# Side-chain replacements in a minibinder against a bacterial YgiT-type zinc finger domain-containing protein

An isoleucine set among the lysines and arginines of a target helix marks the site examined here. The target is a bacterial YgiT-type zinc finger domain-containing protein, possibly one domain of it, and the binder is a helical design of 94 residues. All structures and binding outcomes are computational estimates, and none has been measured.

Target sequence: MCLHQKRPCECGREEAYIFHRDSILPEEVLVHLYCPQCAVSAPWDERSMVKDGGWILEYDMEAARFYLGQRLGRKDYSPEEIFDQDYCSWYGLTPKDLESSTRLHEELEPLKRTDLKEYIRQIVRRRQEEVLILKGQGWRKAART

Starting binder: PSSSDLEELRELAKVVEEQAGDDSDLKEAVKLLEKYIEMEENGDDEDEAKKTLRRTIDLMRDNPEFFFALMYLLGPLFEGRGFGSFRDLYRFFR

Computed backbone of the complex, before any changes:
Amino acid sequence: MCLHQKRPCECGREEAYIFHRDSILPEEVLVHLYCPQCAVSAPWDERSMVKDGGWILEYDMEAARFYLGQRLGRKDYSPEEIFDQDYCSWYGLTPKDLESSTRLHEELEPLKRTDLKEYIRQIVRRRQEEVLILKGQGWRKAART
Amino acid sequence: PSSSDLEELRELAKVVEEQAGDDSDLKEAVKLLEKYIEMEENGDDEDEAKKTLRRTIDLMRDNPEFFFALMYLLGPLFEGRGFGSFRDLYRFFR
């Protein structure tokens, strides 16, 4: 298990937090990460890549099938299936979801000291509103909530 | 974990309970979060407390409005256990 939780895109302009459900797939299965700027020129291959929100994730499918077969008894997975089952996908609803959530909590932090219940209610309410926006934008993880 | 940290988790449990409705996963998550808080207050076995919290996190994963609130409040609780950040906590509960 790698100590790093952020993954830079190929051009280095952006980064994403990546989630590996139950540690089935190790970090090296994510070979390349293309942000929307780099994705324009990325050589698309549906056999090893999945798109989400203008981003592209490229998996090492040979390695992925090995670990999936070894740990789950099944290796016939598509790149979309690997993503949609969260074996290697965003930590949260988008590549930046952890950062967005953290900024929201920091914004509302002063309320925490005077009205903790309202602080948590506002966090939850604002988050529910954001989920609806992300779902409307077609993000794969938000669409399934 | 400080009593202030546990009070924050207790308030989250109340908010989740109020909004859970008939969602069996959220109802169970509330019960487990309350159990975790009690285990920490009592100084119960660390491995058992970790299992209880892991289950709580798993039950909330599909509810991002509660999941991130929980993960944000947990960060300070684990700083002294070798977790220096949200990222370290994320790795701990993968």

The binder's first helix lies along the target's L116, I120 and R121, while its fourth reaches from H105 to Q128. Each candidate is compared with the parent, the best design so far. Replaced residues always belong to the binder.

(1) The first candidate carries E7->A/E11->G/P64->L/E65->M. In the starting design, E7 grazes the target's L116, E11 rests on L116 and I120, P64 meets L93, and E65 lies against V124, R127 and Q128. Computed binding goes down sharply, and no reliable complex emerges. Glycine may weaken the first helix while removing its contact with I120, but the four effects cannot be separated.

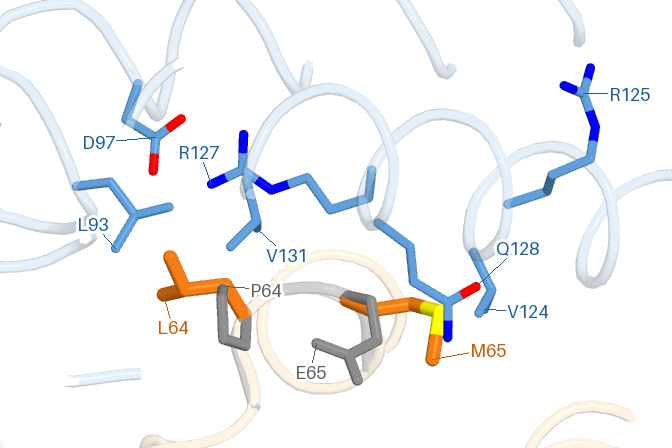
E65->M and P64->L laid onto the parent's pose near the target's L93, V124, R127 and Q128, with old side chains gray, new ones orange and target residues blue. Throughout, dashed lines are the polar contacts of just the one model drawn; the description keeps to bonds found in a majority of the models.

(2) E7->D/L12->N/Y72->Q/F86->V alters the peripheral E7 and three residues in closer contact. L12 touches the target's I120, Y72 leans on H105 and hydrogen-bonds to E109, and F86 meets L98. The candidate scores far below the parent and cannot be placed with confidence. Shrinking three nonpolar or aromatic side chains at once plausibly gives up too much buried surface.

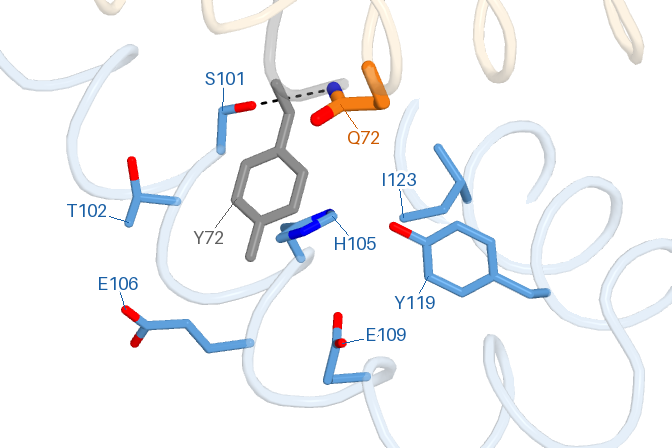
Y72->Q near the target's H105 and E109.

(3) In E18->D/P64->K/D88->E/R94->A, the old E18 forms salt bridges with the target's K117 and R121, P64 touches L93, D88 has no stable partner, and R94 meets M1. The set is computed to be strongly unfavorable. The binder shifts, D18 loses both bridges, K64 contacts L93 and T145, and A94 touches F19. Lysine near the target's R127 may be costly, though it is not tested alone.

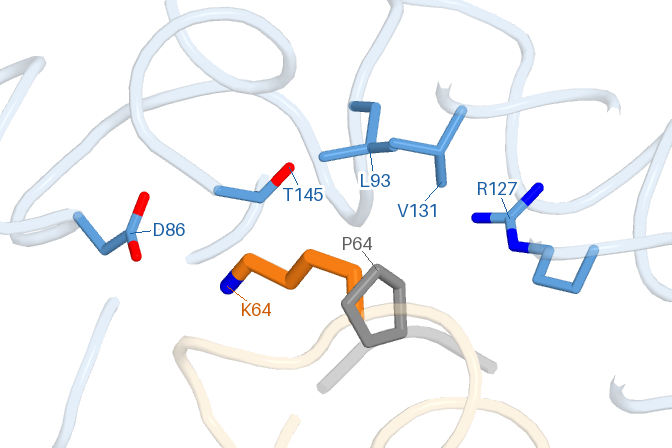
P64->K among the target's L93, R127 and T145.

(4) The replacements are E7->G/E8->D/R61->D/Y90->F. E7 is marginal and Y90 makes no lasting contact, whereas E8 lies against the target's K112 and L116, pairing with the lysine. R61 sits near the like-charged R21. Predicted binding falls steeply, leaving no dependable pose. A shortened acid, a reversed charge or a helical glycine could each be responsible.

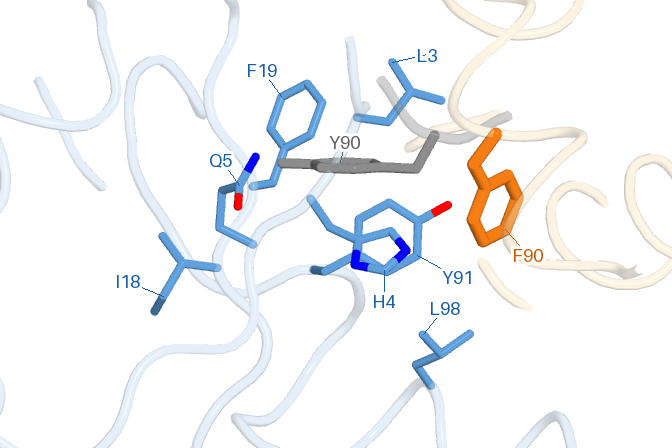
Y90->F near the target's L3, F19 and Y91.

(5) E65->A trims a glutamate that contacts the target's V124, R127 and Q128. Computed binding is essentially unchanged, and the parent is kept. Alanine still touches R127 and Q128, and the binder's P64 gains T145, while its F67 leaves Y91 and its Y72 loses the hydrogen bond to E109. The carboxylate at position 65 appears dispensable.

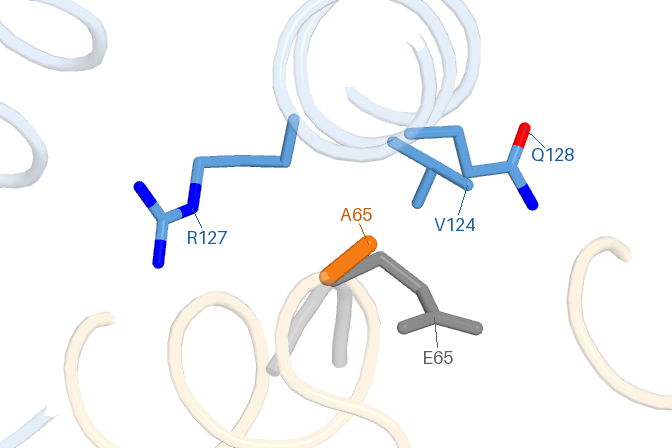
E65->A beside the target's V124, R127 and Q128.

(6) Y90->I replaces a fifth-helix tyrosine with no persistent target contact. The candidate scores level with the parent and is not adopted. Isoleucine finds no partner either. The pose moves, and the binder's F67 and Y72 give up the same contacts as in candidate 5, which suggests that those contacts count for little.

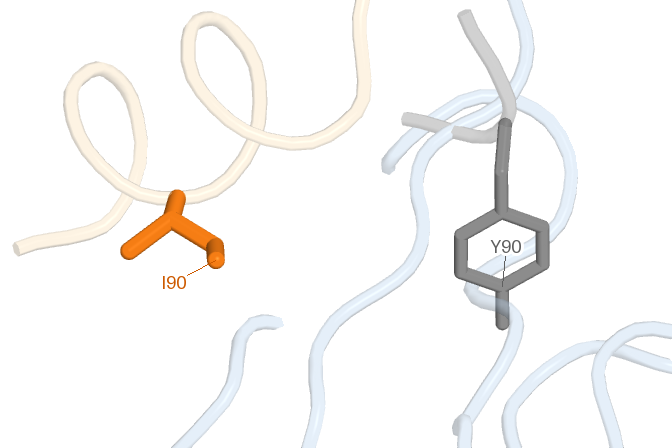
Y90->I with the old binder laid onto the new pose and no target residue close enough to draw.

(7) L73->K changes a fourth-helix leucine that just reaches the target's K112. It is predicted to diminish binding greatly. The lysine hydrogen-bonds to the target's H105, and the binder shifts. The contacts lost are those already shed harmlessly in candidates 5 and 6, so a likelier cause is the positive charge placed near K112 and the nonpolar I120 and I123.

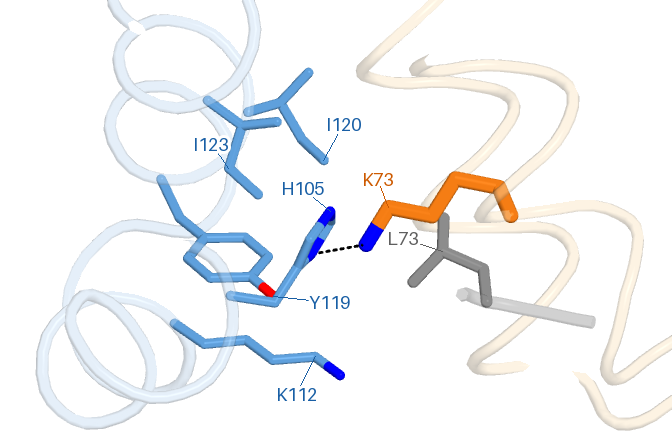
L73->K near the target's H105, K112, I120 and I123.

(8) F68->Q exchanges an aromatic ring that lies against the target's Y91, G92, D97, L98 and S101 for an amide. Computed binding goes up, and this candidate becomes the parent. Q68 contacts D97 and R127, and the binder settles differently: its M71 now meets Y91, its F67 moves to F19, and its L89 reaches L3. A flexible, polar side chain probably suits these charged neighbors and lets nearby hydrophobic residues seat better.

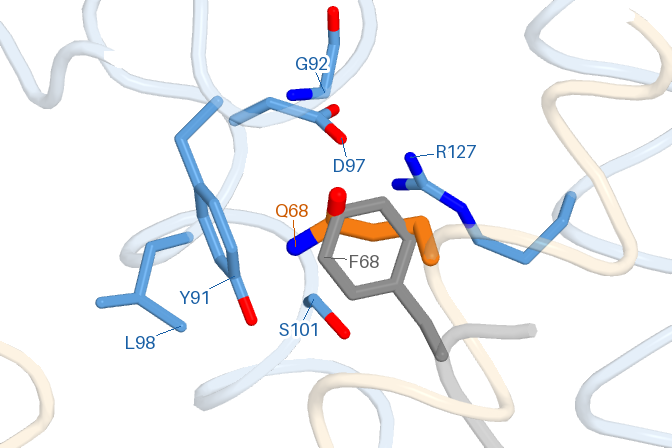
F68->Q among the target's Y91, D97, S101 and R127.

(9) On the new parent, E8->D shortens by one methylene the acid that meets the target's K112 and L116. The replacement is computed to be highly unfavorable. Aspartate keeps both the salt bridge and the leucine contact, but the pose shifts, separating the binder's V15, F67 and F93 from V124, F19 and L3, respectively. Holding the bridge with a shorter side chain may pull the binder out of position.

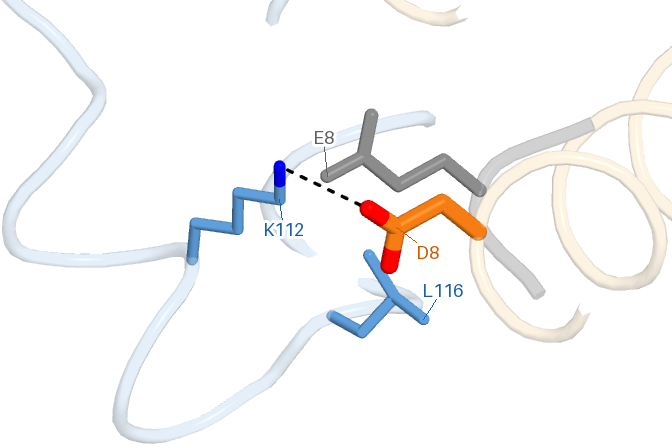
E8->D beside the target's K112 and L116.

(10) E8->R reverses the charge of the same glutamate, the partner of the target's K112. This candidate scores far below the parent, with no trustworthy binding mode. Repulsion from the lysine is a likely cause. Together with candidate 9, the result suggests that both the charge and the length of glutamate matter.

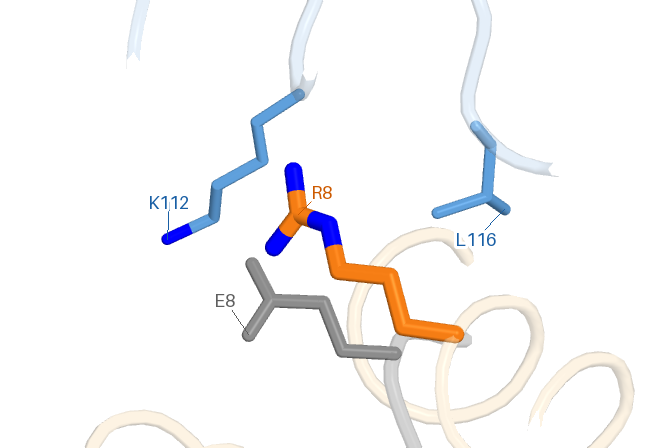
E8->R with the target's K112 and L116.

(11) R61->E acts on a third-helix arginine that, in this parent, bridges to the target's D86 and touches R21, with R144 also close. Computed binding drops markedly. Glutamate holds no target contact, the pose moves, and the binder's D58 loses its salt bridge with R21. Despite the nearby arginines, pairing with D86 appears to be what counts, consistent with the fate of the set containing R61->D.

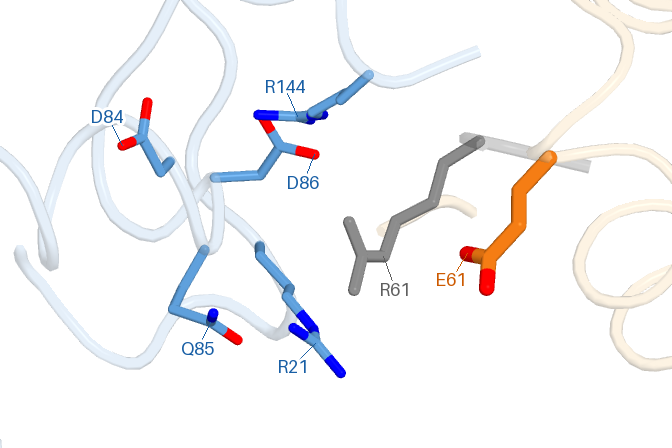
R61->E near the target's R21, D86 and R144.

(12) K50->F puts an aromatic ring in place of a third-helix lysine that does not engage the target. The change is predicted to diminish binding. Phenylalanine also stays clear of the target, and the only gain is a contact between the binder's F93 and the target's D22. The contacts do not explain the decline.

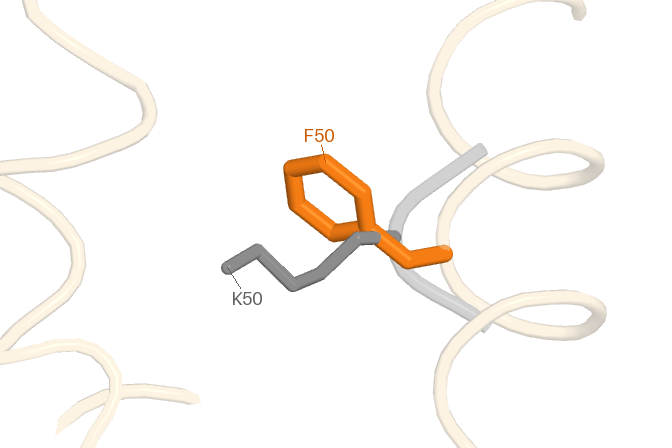
K50->F, with no target residue near enough to be shown.

(13) This candidate combines E65->Q/A69->P/Y90->L/R94->N. In the parent, E65 touches the target's R127 and Q128, A69 grazes I123, Y90 skims L3, H20, S23 and E27, and R94 brushes S23. The set is predicted to boost binding, and all four replacements pass into the new parent. Q65 lies against V124 and Q128, P69 sits firmly on I123, and L90 and N94 only brush S23. The binder's Q68 gains a contact with S101 and a hydrogen bond to H105. A closer fit of the fourth helix is a plausible reason, but no single replacement can be credited.

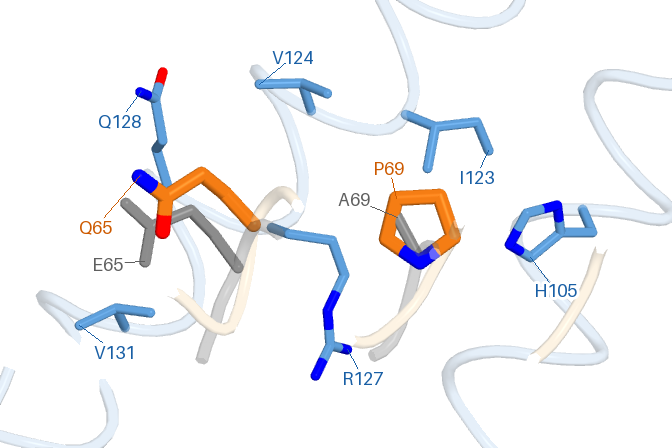
E65->Q and A69->P facing the target's I123, V124, R127 and Q128.

(14) D58->S/Q65->N/F66->T/L89->M involves the acid paired with the target's R21, two residues that touch V124 (Q65 and F66), and a leucine that now lacks a steady partner. Computed binding goes down by a wide margin, and the binder's placement becomes uncertain. Losing the salt bridge while uncovering V124 could account for this, though neither effect is isolated.

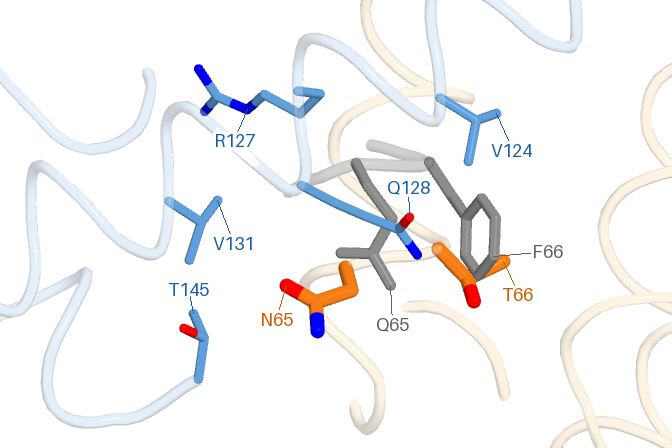
Q65->N and F66->T near the target's V124, R127 and Q128.

(15) E7->M replaces the glutamate at the fringe of the target's L116. Predicted binding holds steady, so the parent stays. Methionine makes the same glancing contact. Position 7 seems too peripheral for added hydrophobicity to help, which also suggests that the losses in candidates 1, 2 and 4 arise mainly elsewhere.

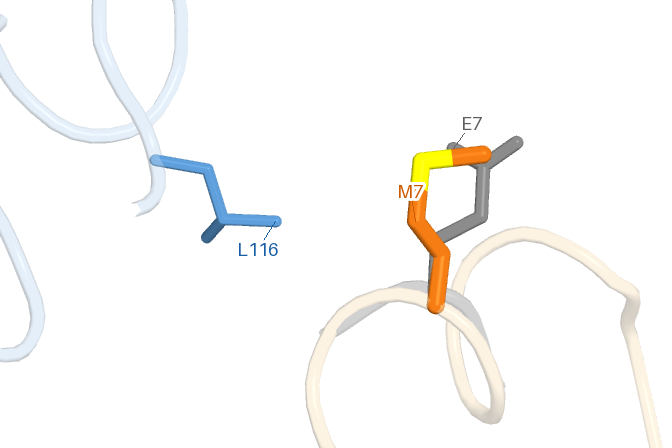
E7->M next to the target's L116.

(16) In I57->M/Q65->V/F86->L/L89->V, the old I57 grazes the target's M1, Q65 contacts V124 and Q128, F86 skims L3, H4 and Q5, and L89 is unengaged. The candidate scores below the parent. V65 trades V124 for V131, L86 reaches L98, and M57 and V89 have no stable partners. Although some contacts appear elsewhere, the binder's E18, F67 and M71 lose K117, F19 and Y91, respectively. Those losses, or the poor helix propensity of two valines, may outweigh the gains.

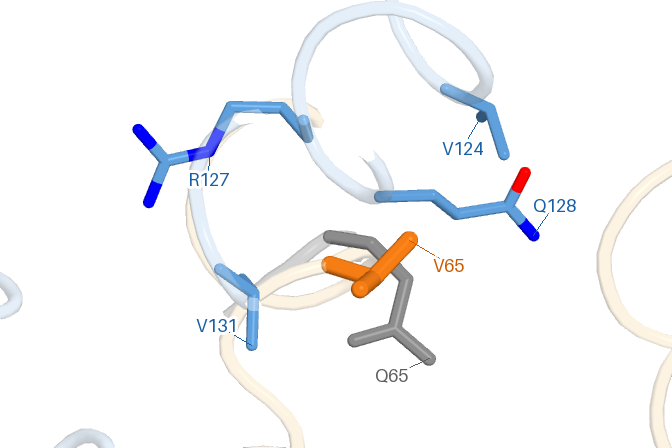
Q65->V among the target's V124, Q128 and V131.

(17) The replacements are E7->A/E18->D/Q19->M/L89->E. E7 brushes the target's L116, E18 bridges to K117 and R121, Q19 lightly touches V124 and Q128, and L89 has no steady contact. The candidate scores about the same as the parent, which is retained. D18 keeps only the R121 bridge, M19 rests on V124, and A7 and E89 graze L116 and S23, respectively. The new nonpolar contact may offset the lost bridge, or both may matter little.

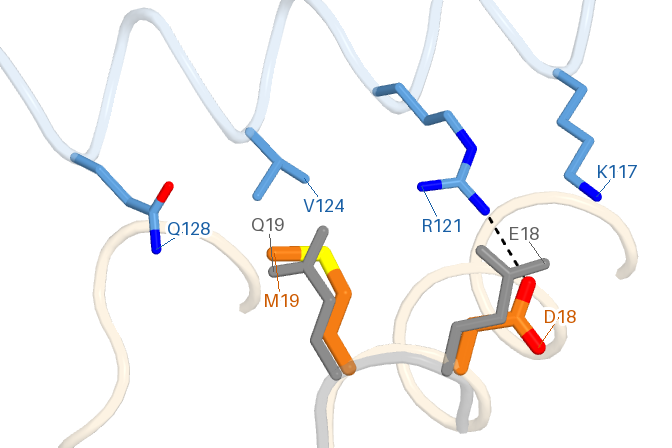
E18->D and Q19->M beside the target's K117, R121, V124 and Q128.

The best design overall is candidate 13, carrying E65->Q/F68->Q/A69->P/Y90->L/R94->N. Its computed binding is far above that of the starting design, and its interface is predicted with confidence.

Final binder: PSSSDLEELRELAKVVEEQAGDDSDLKEAVKLLEKYIEMEENGDDEDEAKKTLRRTIDLMRDNPQFFQPLMYLLGPLFEGRGFGSFRDLLRFFN

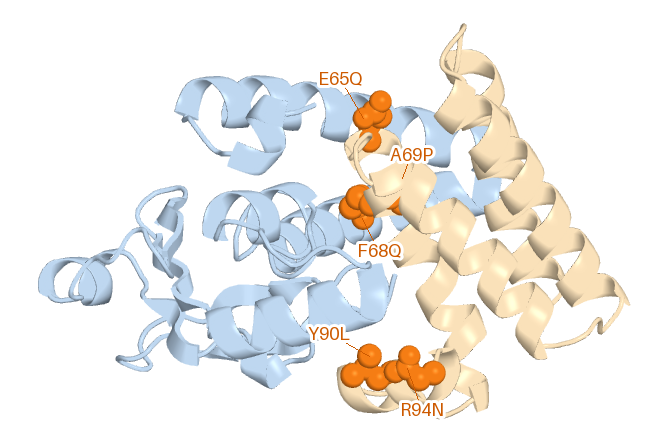
The whole final complex, with the target pale blue, the binder pale orange and side chains that differ from the start as orange spheres.

The predictions favor a first helix that covers the target's I120 with E11, L12 and V15 and places acids at either end. Position 8 needs glutamate opposite K112, with neither aspartate nor arginine tolerated. The acid at position 18, facing K117 and R121, appears less strict about length. On the third helix, the models favor arginine at position 61 paired with the target's D86, alongside the binder's D58 paired with R21.

On the fourth helix, the clearest single predicted gain comes from glutamine instead of phenylalanine at position 68, near the target's S101, H105 and R127. The best model surrounds it with nonpolar contacts: P64 on the target's L93, F66 on V124, F67 on F19, P69 on I123, M71 on Y91 and Y72 on H105. Position 65 does not seem to need a charge, and positions 7 and 90 accept some variation. The predictions argue against an acid at position 61, lysine at 73, phenylalanine at 50, and shrinking several contact residues at once.